A lysine stands where a helix of the target gives way to a loop, offering a binder both a long hydrocarbon stem and a charged tip. The target is a stress-response A/B barrel domain-containing protein from Flammeovirgaceae, possibly a single domain of it, and the binder is a nanobody. None of these binders has been made or tested, so all structures and binding effects are predictions.

Target sequence: MINHTVLFKLKEETTATQKQELIDALQALGGKIDELKEIQVKENFSDRSKGFDVVLYSIFDSKADLESYQVHPAHVKVVGENVKPILADILVADIEY

Starting nanobody: DVQLVESGGGLVQPGGSLRLSCAASGRTFSIAEMGWFRQAPGKEREFIGAIWLPEDIPYYALSEYGRFTISRDNSKNTLYLQMNSLRPEDTAVYYCAADRNPQALLARDYGYWGQGTLVTVSS

This is the structural model for those sequences.
């Protein structure tokens, strides 16, 4: 099993609408990509977030399934349209269990 | 290796149009993504849009809706940026970028860059 966790820091000028659209678009991937076994996309409420305001939690059966997800047309579209335009920084944790 | 060369920049009046080109050469068959960034004086590089080459899927930054179109000519390994309804705020150096991996999310993640071409929008 693979846990793929992503922390997003968004640009200062990002609007509340752009943030919500990013959350909704990423969450909707759960219905579009078979390899994506579980996904939750939520706002980070920690006062130790260091500006990483959005968190994506996901589960895959294997590293190969994670790779398939990353190149899936639906994922590529969301990354290009909703993530890249407003992203300031990112942290990714991939763990196998 | 991959080499990228932009062309087509210049001076244009507000409301005008300009088409930028990016010629790719070298080991180009394994490039997964090609795209455009711009950098205005004193600002960070800004993502404009890209095309995911395996499926020929274009995508754009929201702020550039409807004014810019990305296309390519695969037979010439050339990426285009068609810019319409240009405004003074579009004045910047425009860069072509490419990477072998669609996981490139930030400008610093792209492995290949052109030298840039200057676009000046001024009356």
């Amino acid at each position: 099993m693979i846990n793929h966790t992503v922390l997003f820091k968004l640009k200062e000028e990002t609007t509340a609408t752009q943030k919500q659209e990013l959350i909704d678009a990423l969450q909707a991937l759960g219905g579009k990509i078979d390899e994506l076994k579980e996904i939750q996309v939520k706002e980070n409420f920690s006062d130790r977030s260091k500006g990483f305001d959005v968190v994506l939690y996901s589960i895959f059966d294997s590293k190969a399934d994670l790779e398939s997800y990353q190149v899936h047309p639906a994922h590529v579209k969301v990354v290009g349209e909703n993530v890249k335009p407003i992203l300031a920084d990112i942290l990714v944790a991939d763990i196998e269990y | 290796d991959v080499q990228l060369v932009e062309s087509g920049g210049g001076l244009v009046q507000p409301g005008g149009s300009l088409r930028l080109s990016c010629a790719a050469s070298g080991r180009t068959f394994s490039i997964a993504e090609m795209g455009w960034f711009r950098q205005a004086p004193g600002k960070e590089r800004e993502f404009i849009g890209a095309i995911w080459l395996p499926e020929d899927i274009p995508y754009y930054a929201l702020s550039e809706y409807g004014r810019f179109t990305i296309s390519r000519d695969n037979s010439k390994n050339t990426l285009y940026l068609q810019m319409n309804s240009l405004r003074p705020e579009d004045t910047a150096v425009y860069y072509c970028a490419a990477d072998r991996n669609p996981q490139a999310l930030l400008a610093r993640d792209y492995g290949y860059w052109g030298q840039g071409t200057l676009v000046t929008v001024s009356s």

Numbering runs sequentially along each chain and follows no antibody scheme. Every substitution is in the binder and is made on the running best. At first that is the starting nanobody, which cannot be placed on the target with confidence.

How do Glu33→Arg in CDR1 and Tyr59→Val in CDR2 rate as a change to binding? Harmful, by prediction. One reverses a charge, and the other trades an aromatic ring for a short branched side chain. Neither design docks reliably, so contacts cannot explain the decline. The starting nanobody remains the running best.

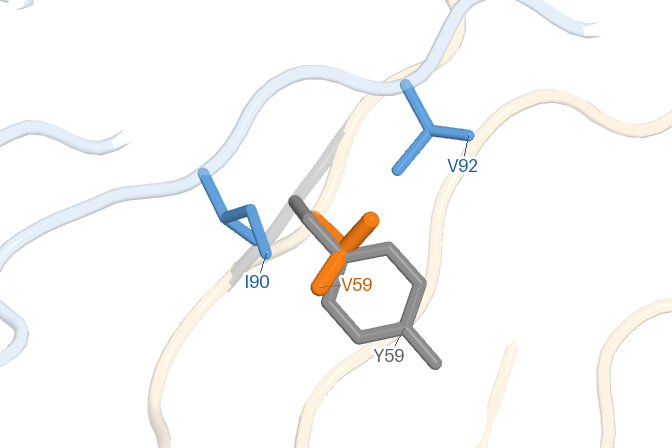
Tyr59→Val near target Ile90 and Val92, with the old binder laid onto the new pose, the old side chain gray, the new one orange and target residues blue. Each close-up shows one of several predicted models, with close polar atoms joined by dashes; the description keeps to bonds found in a majority of the models.

Is Pro102→Glu with Tyr110→Phe, both in CDR3, affinity-enhancing, affinity-reducing or affinity-neutral? It is predicted to be affinity-reducing. The loop exchanges a rigid proline for a flexible acid and loses a hydroxyl that could form hydrogen bonds. Its position on the target is still uncertain, neither substitution can be singled out, and both are dropped.

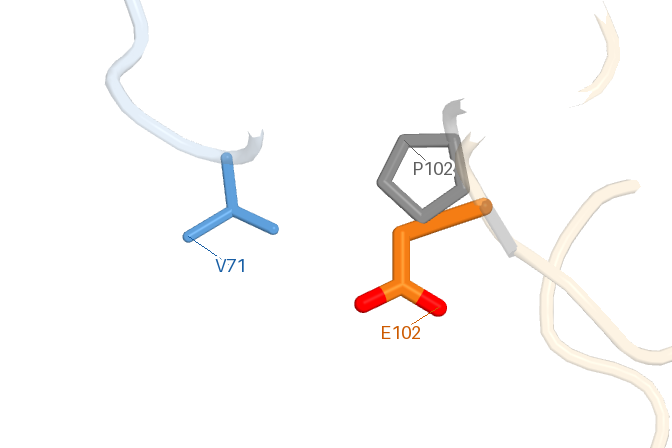
Pro102→Glu, shown with target Val71.

Should Leu106→Asp and Arg108→Leu in CDR3 go forward into affinity maturation? No; they are expected to undermine binding. Together they make the loop more negative and move a hydrophobic side chain along it. With no trustworthy pose before or after, the loss cannot be traced to a contact.

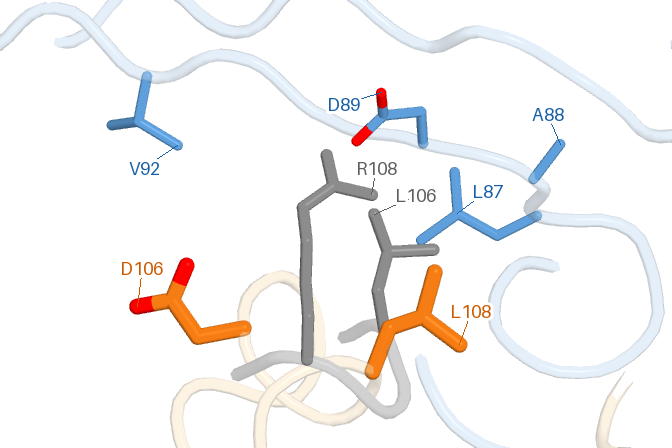
Leu106→Asp and Arg108→Leu near target Leu87, Ala88, Asp89 and Val92, with the old binder laid onto the new pose.

How does predicted affinity change with Trp52→Tyr and Pro58→Ile in CDR2? It rises, and this variant becomes the running best. The nanobody now takes a defined position, with its Tyr52 against Val76 on the target helix. Binder Ile58 makes no lasting contact. The smaller ring may fit the helix better, or removing proline may let CDR2 settle differently, but the credit belongs to the pair.

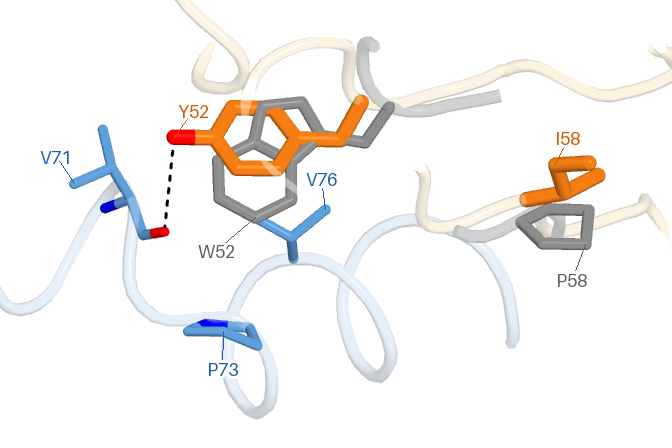
Trp52→Tyr and Pro58→Ile, shown with target Val71, Pro73 and Val76.

What is the verdict on Met34→Val in CDR1 with Asn101→Ser in CDR3: tighter, looser or the same? Tighter, as modelled, and both are carried forward. Neither position holds on to the target before or after, and binder Leu105 even loses its contact with target Val79. The contacts do not explain the gain, though the smaller side chains might help by adjusting how the loops sit.

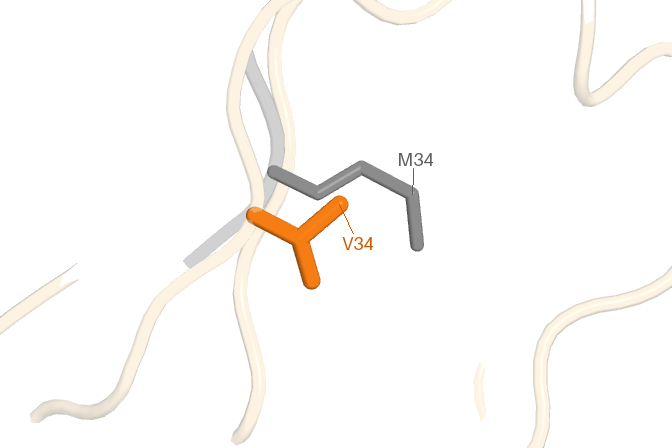
Met34→Val, with no target residue near enough to draw.

Is Leu105→Gly in CDR3 likely to hurt the interaction? Yes, it is predicted to, so leucine stays. Leu105 nestles against target Lys84, Leu87 and Ile90, whereas glycine only grazes Lys84. Binder Phe47 also leaves target Pro85, and binder Tyr59 shifts its packing from target Glu81 to Lys84. The likely cost is an uncovered hydrophobic patch, perhaps compounded by a floppier loop.

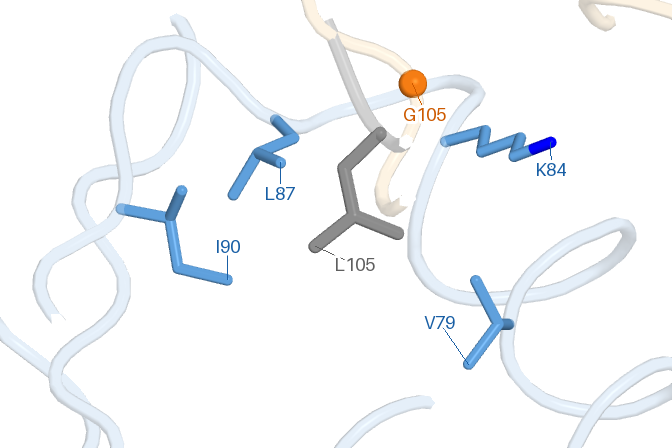
Leu105→Gly, shown with target Val79, Lys84, Leu87 and Ile90.

How does Pro102→Val in CDR3 rate as a change to binding? Strongly beneficial, by prediction, and it joins the running best. Proline rests on target Val76, while valine reaches Val71 as well. Binder Tyr59 also settles onto target Val76, giving up its packing on Glu81 and its hydrogen bond to Lys84. A fuller nonpolar cluster around the target's valines appears to be worth more than the contacts surrendered.

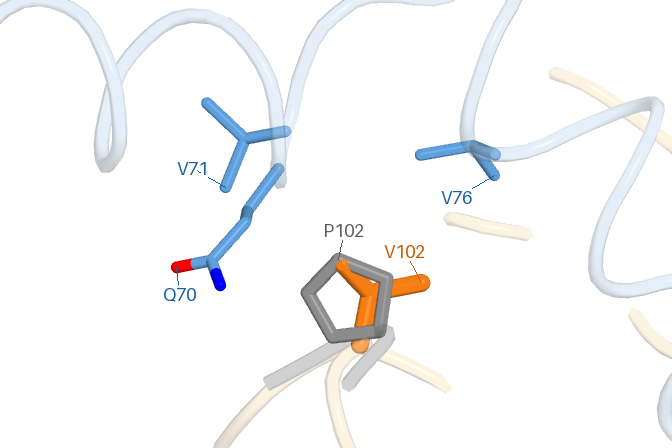
Pro102→Val, shown with target Gln70, Val71 and Val76.

Does Glu55→Thr in CDR2 enhance affinity, reduce it or leave it alone? It reduces computed affinity, and glutamate is kept. Glu55 lies against target Pro73, but threonine finds no steady partner. A charged residue can pack through its methylene groups, and threonine is probably too short to reach the proline ring.

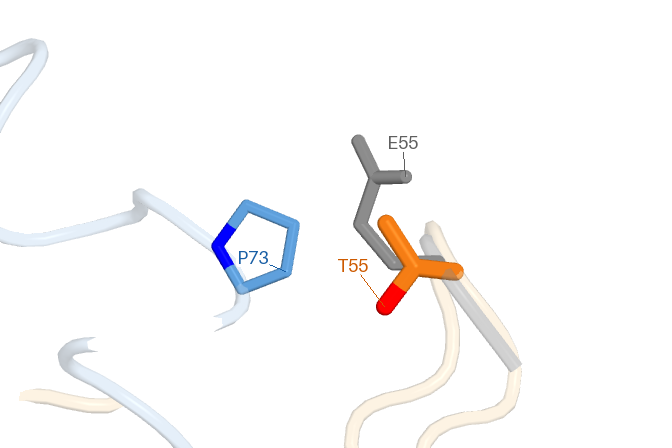
Glu55→Thr, shown with target Pro73.

Do Pro54→Glu and Asp56→Gly in CDR2 belong in affinity maturation? No; they are predicted to undermine binding severely. Neither position engages the target in either design, but binder Glu55, which lies between them, loses its hold on target Pro73. Removing a proline and adding a glycine both free the backbone, so the pair may loosen the turn that presents Glu55.

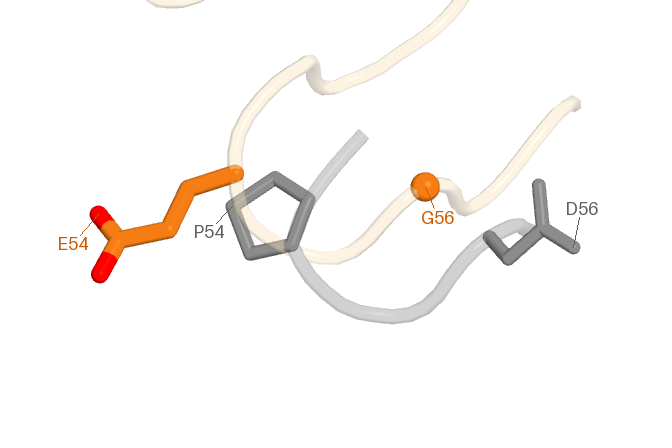
Pro54→Glu and Asp56→Gly, with no target residue near enough to draw.

What happens to predicted affinity with Gln103→Leu in CDR3? It holds about steady, and the running best is unchanged. Glutamine only brushes target Gln70, while leucine packs against it. The closer contact brings no evident return, perhaps because a hydrophobic side chain gains little from a polar partner.

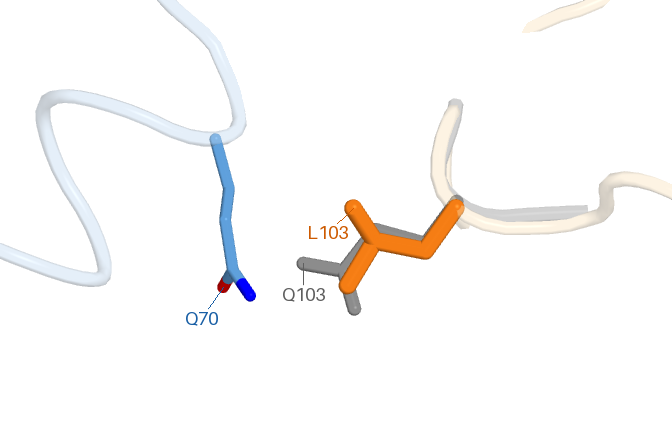
Gln103→Leu, shown with target Gln70.

Is binding tighter, looser or the same when Tyr52→Trp in CDR2 accompanies Gln103→Leu? Looser, as modelled, so the pair is set aside. Tryptophan spreads over target Val71, Pro73 and Val76, where tyrosine meets only Val76, and binder Leu103 again lies on target Gln70. Since the leucine alone is neutral, tryptophan is the likely cause. Touching more of the target need not mean fitting it better, and the larger ring may crowd this surface.

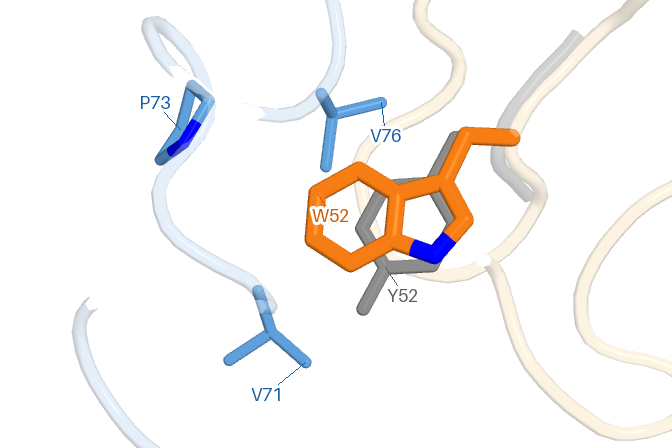
Tyr52→Trp, shown with target Val71, Pro73 and Val76.

Would Glu33→Lys in CDR1 with Arg108→Phe in CDR3 hurt the interaction? Yes, badly, according to the prediction, and neither is kept. In the running best, Glu33 forms a salt bridge with target Lys84 and Arg108 forms another with target Asp89. The variant can no longer be placed reliably. Lysine would face a like charge and phenylalanine cannot pair with an acid, so either could contribute.

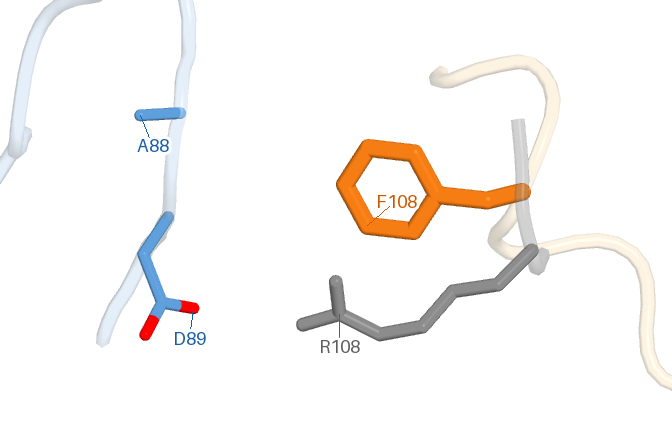
Arg108→Phe, shown with target Ala88 and Asp89.

How do Gln103→Thr and Arg108→Lys in CDR3 rate as a change to binding? About neutral, by prediction, and the running best stands. Threonine skims target Gln70 much as glutamine does. Lysine keeps the positive charge but loses arginine's salt bridge to target Asp89 and makes no stable contact in its place. That bridge therefore seems dispensable, at least in this pairing.

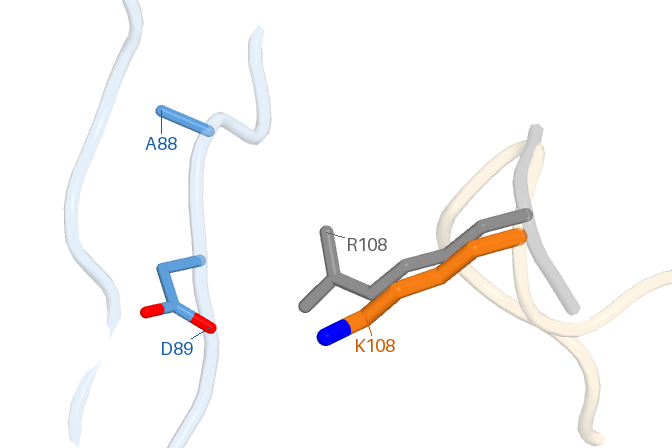
Arg108→Lys, shown with target Ala88 and Asp89.

Which category fits Tyr52→Ile in CDR2 with Arg108→Leu in CDR3: enhancing, reducing or neutral? Sharply affinity-reducing, as computed, so both are discarded. Ile52 meets target Val71 instead of Val76, and Leu108 lies on target Lys84 and Leu87 instead of bridging to Asp89.

The whole pose shifts. Binder Tyr59 gains a hydrogen bond to target Lys84, and binder Leu105 and Leu106 reach target Gln70 and Ile90, respectively. However, binder Phe47 leaves target Gly80 and Pro85, and binder Glu55 leaves target Pro73. The new contacts apparently cannot make up for the original seating.

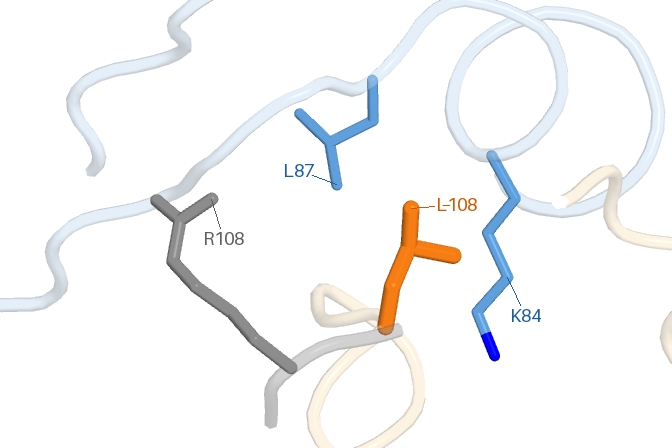
Arg108→Leu near target Lys84 and Leu87, with the old binder laid onto the new pose.

Should Gly111→Ala in CDR3 go into affinity maturation? It is optional; predicted binding seems unaffected. Neither residue has a lasting contact with the target, and the loop appears to tolerate the added methyl group. The running best keeps glycine.

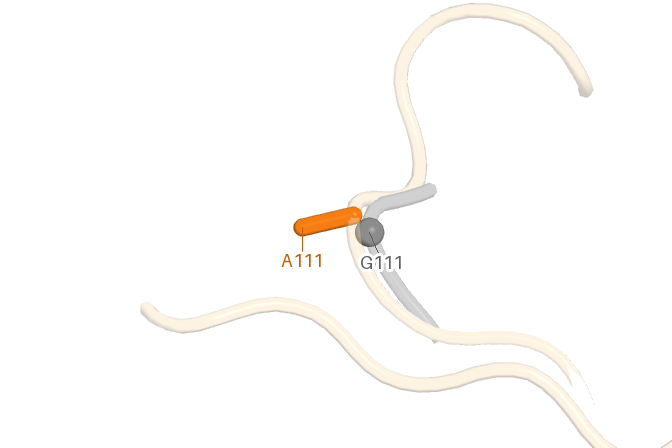
Gly111→Ala, with no target residue near enough to draw.

How does predicted affinity respond to Phe29→Ser in CDR1? It stays roughly level, and the substitution is not adopted. Replacing a large aromatic ring with a small polar group is a drastic chemical change, but neither engages the target, which probably explains the indifference.

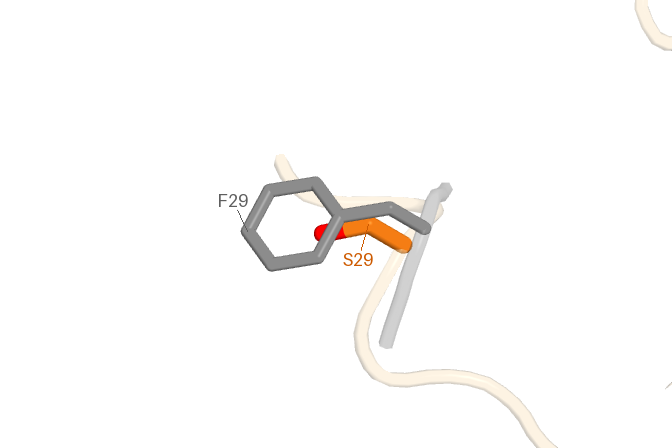
Phe29→Ser, with no target residue near enough to draw.

What is the verdict on Tyr52→His in CDR2 with Leu105→Gln in CDR3: tighter, looser or the same? Much looser, as modelled, and neither goes forward. Histidine still rests on target Val76, but glutamine lies against target Val79 in place of Leu87 and Ile90. Binder Glu55 and Ile57 both lose target Pro73, although binder Leu106 picks up target Ile90 and binder Arg45 gains a backbone hydrogen bond with target Lys11. A polar amide plausibly suits leucine's patch poorly, but histidine may share the blame.

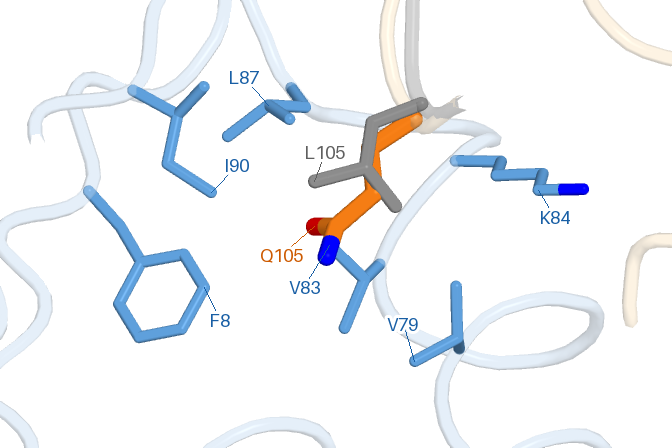
Leu105→Gln, shown with target Phe8, Val79, Val83, Lys84, Leu87 and Ile90.

Are Tyr52→Met and Tyr59→Asp in CDR2 likely to hurt the interaction? Yes, the predicted damage is large, and both tyrosines stay. Methionine keeps the contact with target Val76. Tyr59 spans target Val76 and Gly80, whereas aspartate reaches only Gly80. Binder Val102 also loses target Val76, and binder Glu55 loses target Pro73. Removing both rings and adding a charge seems to break up the nonpolar cluster on the helix.

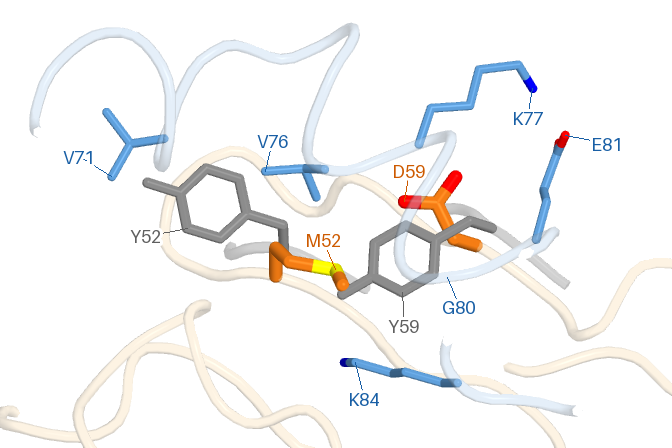
Tyr59→Asp and Tyr52→Met, shown with target Val71, Val76, Lys77, Gly80, Glu81 and Lys84.

How does Tyr59→Asp in CDR2 rate when paired with Arg108→Tyr in CDR3? Very harmful to predicted binding, so the running best is retained. The pair removes the ring that covers target Val76 and Gly80 along with the charge that pairs with target Asp89, and no dependable pose remains. Both variants containing Asp59 fare badly, which casts suspicion on it, though neither isolates it.

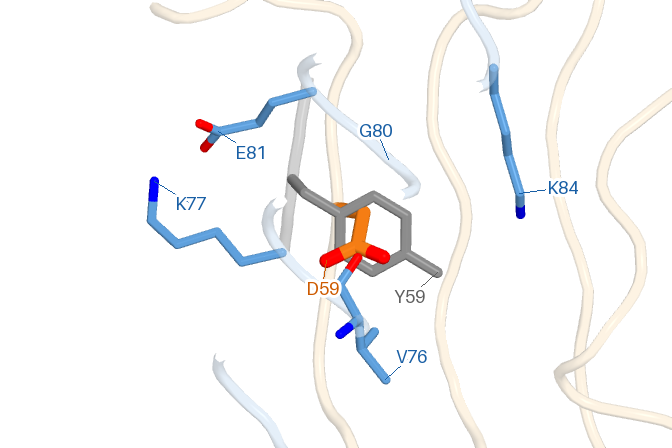
Tyr59→Asp, shown with target Val76, Lys77, Gly80, Glu81 and Lys84.

The best design overall carries Met34→Val, Trp52→Tyr, Pro58→Ile, Asn101→Ser and Pro102→Val. It is predicted to bind far better than the starting nanobody, through a confidently modelled interface.

Final sequence: DVQLVESGGGLVQPGGSLRLSCAASGRTFSIAEVGWFRQAPGKEREFIGAIYLPEDIIYYALSEYGRFTISRDNSKNTLYLQMNSLRPEDTAVYYCAADRSVQALLARDYGYWGQGTLVTVSS

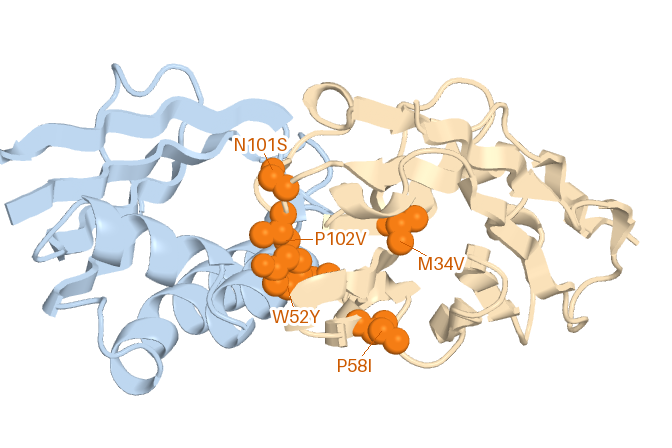
The whole final complex, with the target pale blue, the binder pale orange and the side chains that differ from the start as orange spheres.

The predictions favor a binder that covers the target's nonpolar patches with side chains of the proper size. Around target Val71 and Val76, that means a branched valine at binder position 102, the clearest single gain, alongside tyrosines at 52 and 59. Binder Glu55 and Ile57 supply the reach to meet target Pro73. Toward the strand, binder Leu105 and Leu106 give hydrophobic cover to target Leu87, Ala88 and Ile90. The framework helps too, with Phe47 and Ala61 on target Pro85 and Leu62 on target Glu81.

Between the patches, target Lys84 is met by an acid, binder Glu33, and by hydrogen bonds with binder Tyr110 and the Ala104 backbone, though none of these is probed alone. At binder position 108, a positive side chain looks safest even without the bridge to target Asp89: every variant with leucine or an aromatic there fares worse, always alongside another substitution.

The predictions argue against stripping the side chain from binder Leu105, shortening Glu55 to threonine or enlarging Tyr52 to tryptophan. Less directly, paired substitutions warn against a positive charge at binder position 33, an acid at 59, a polar residue at 105, other replacements for Tyr52, and loosening the turn around Pro54 and Asp56.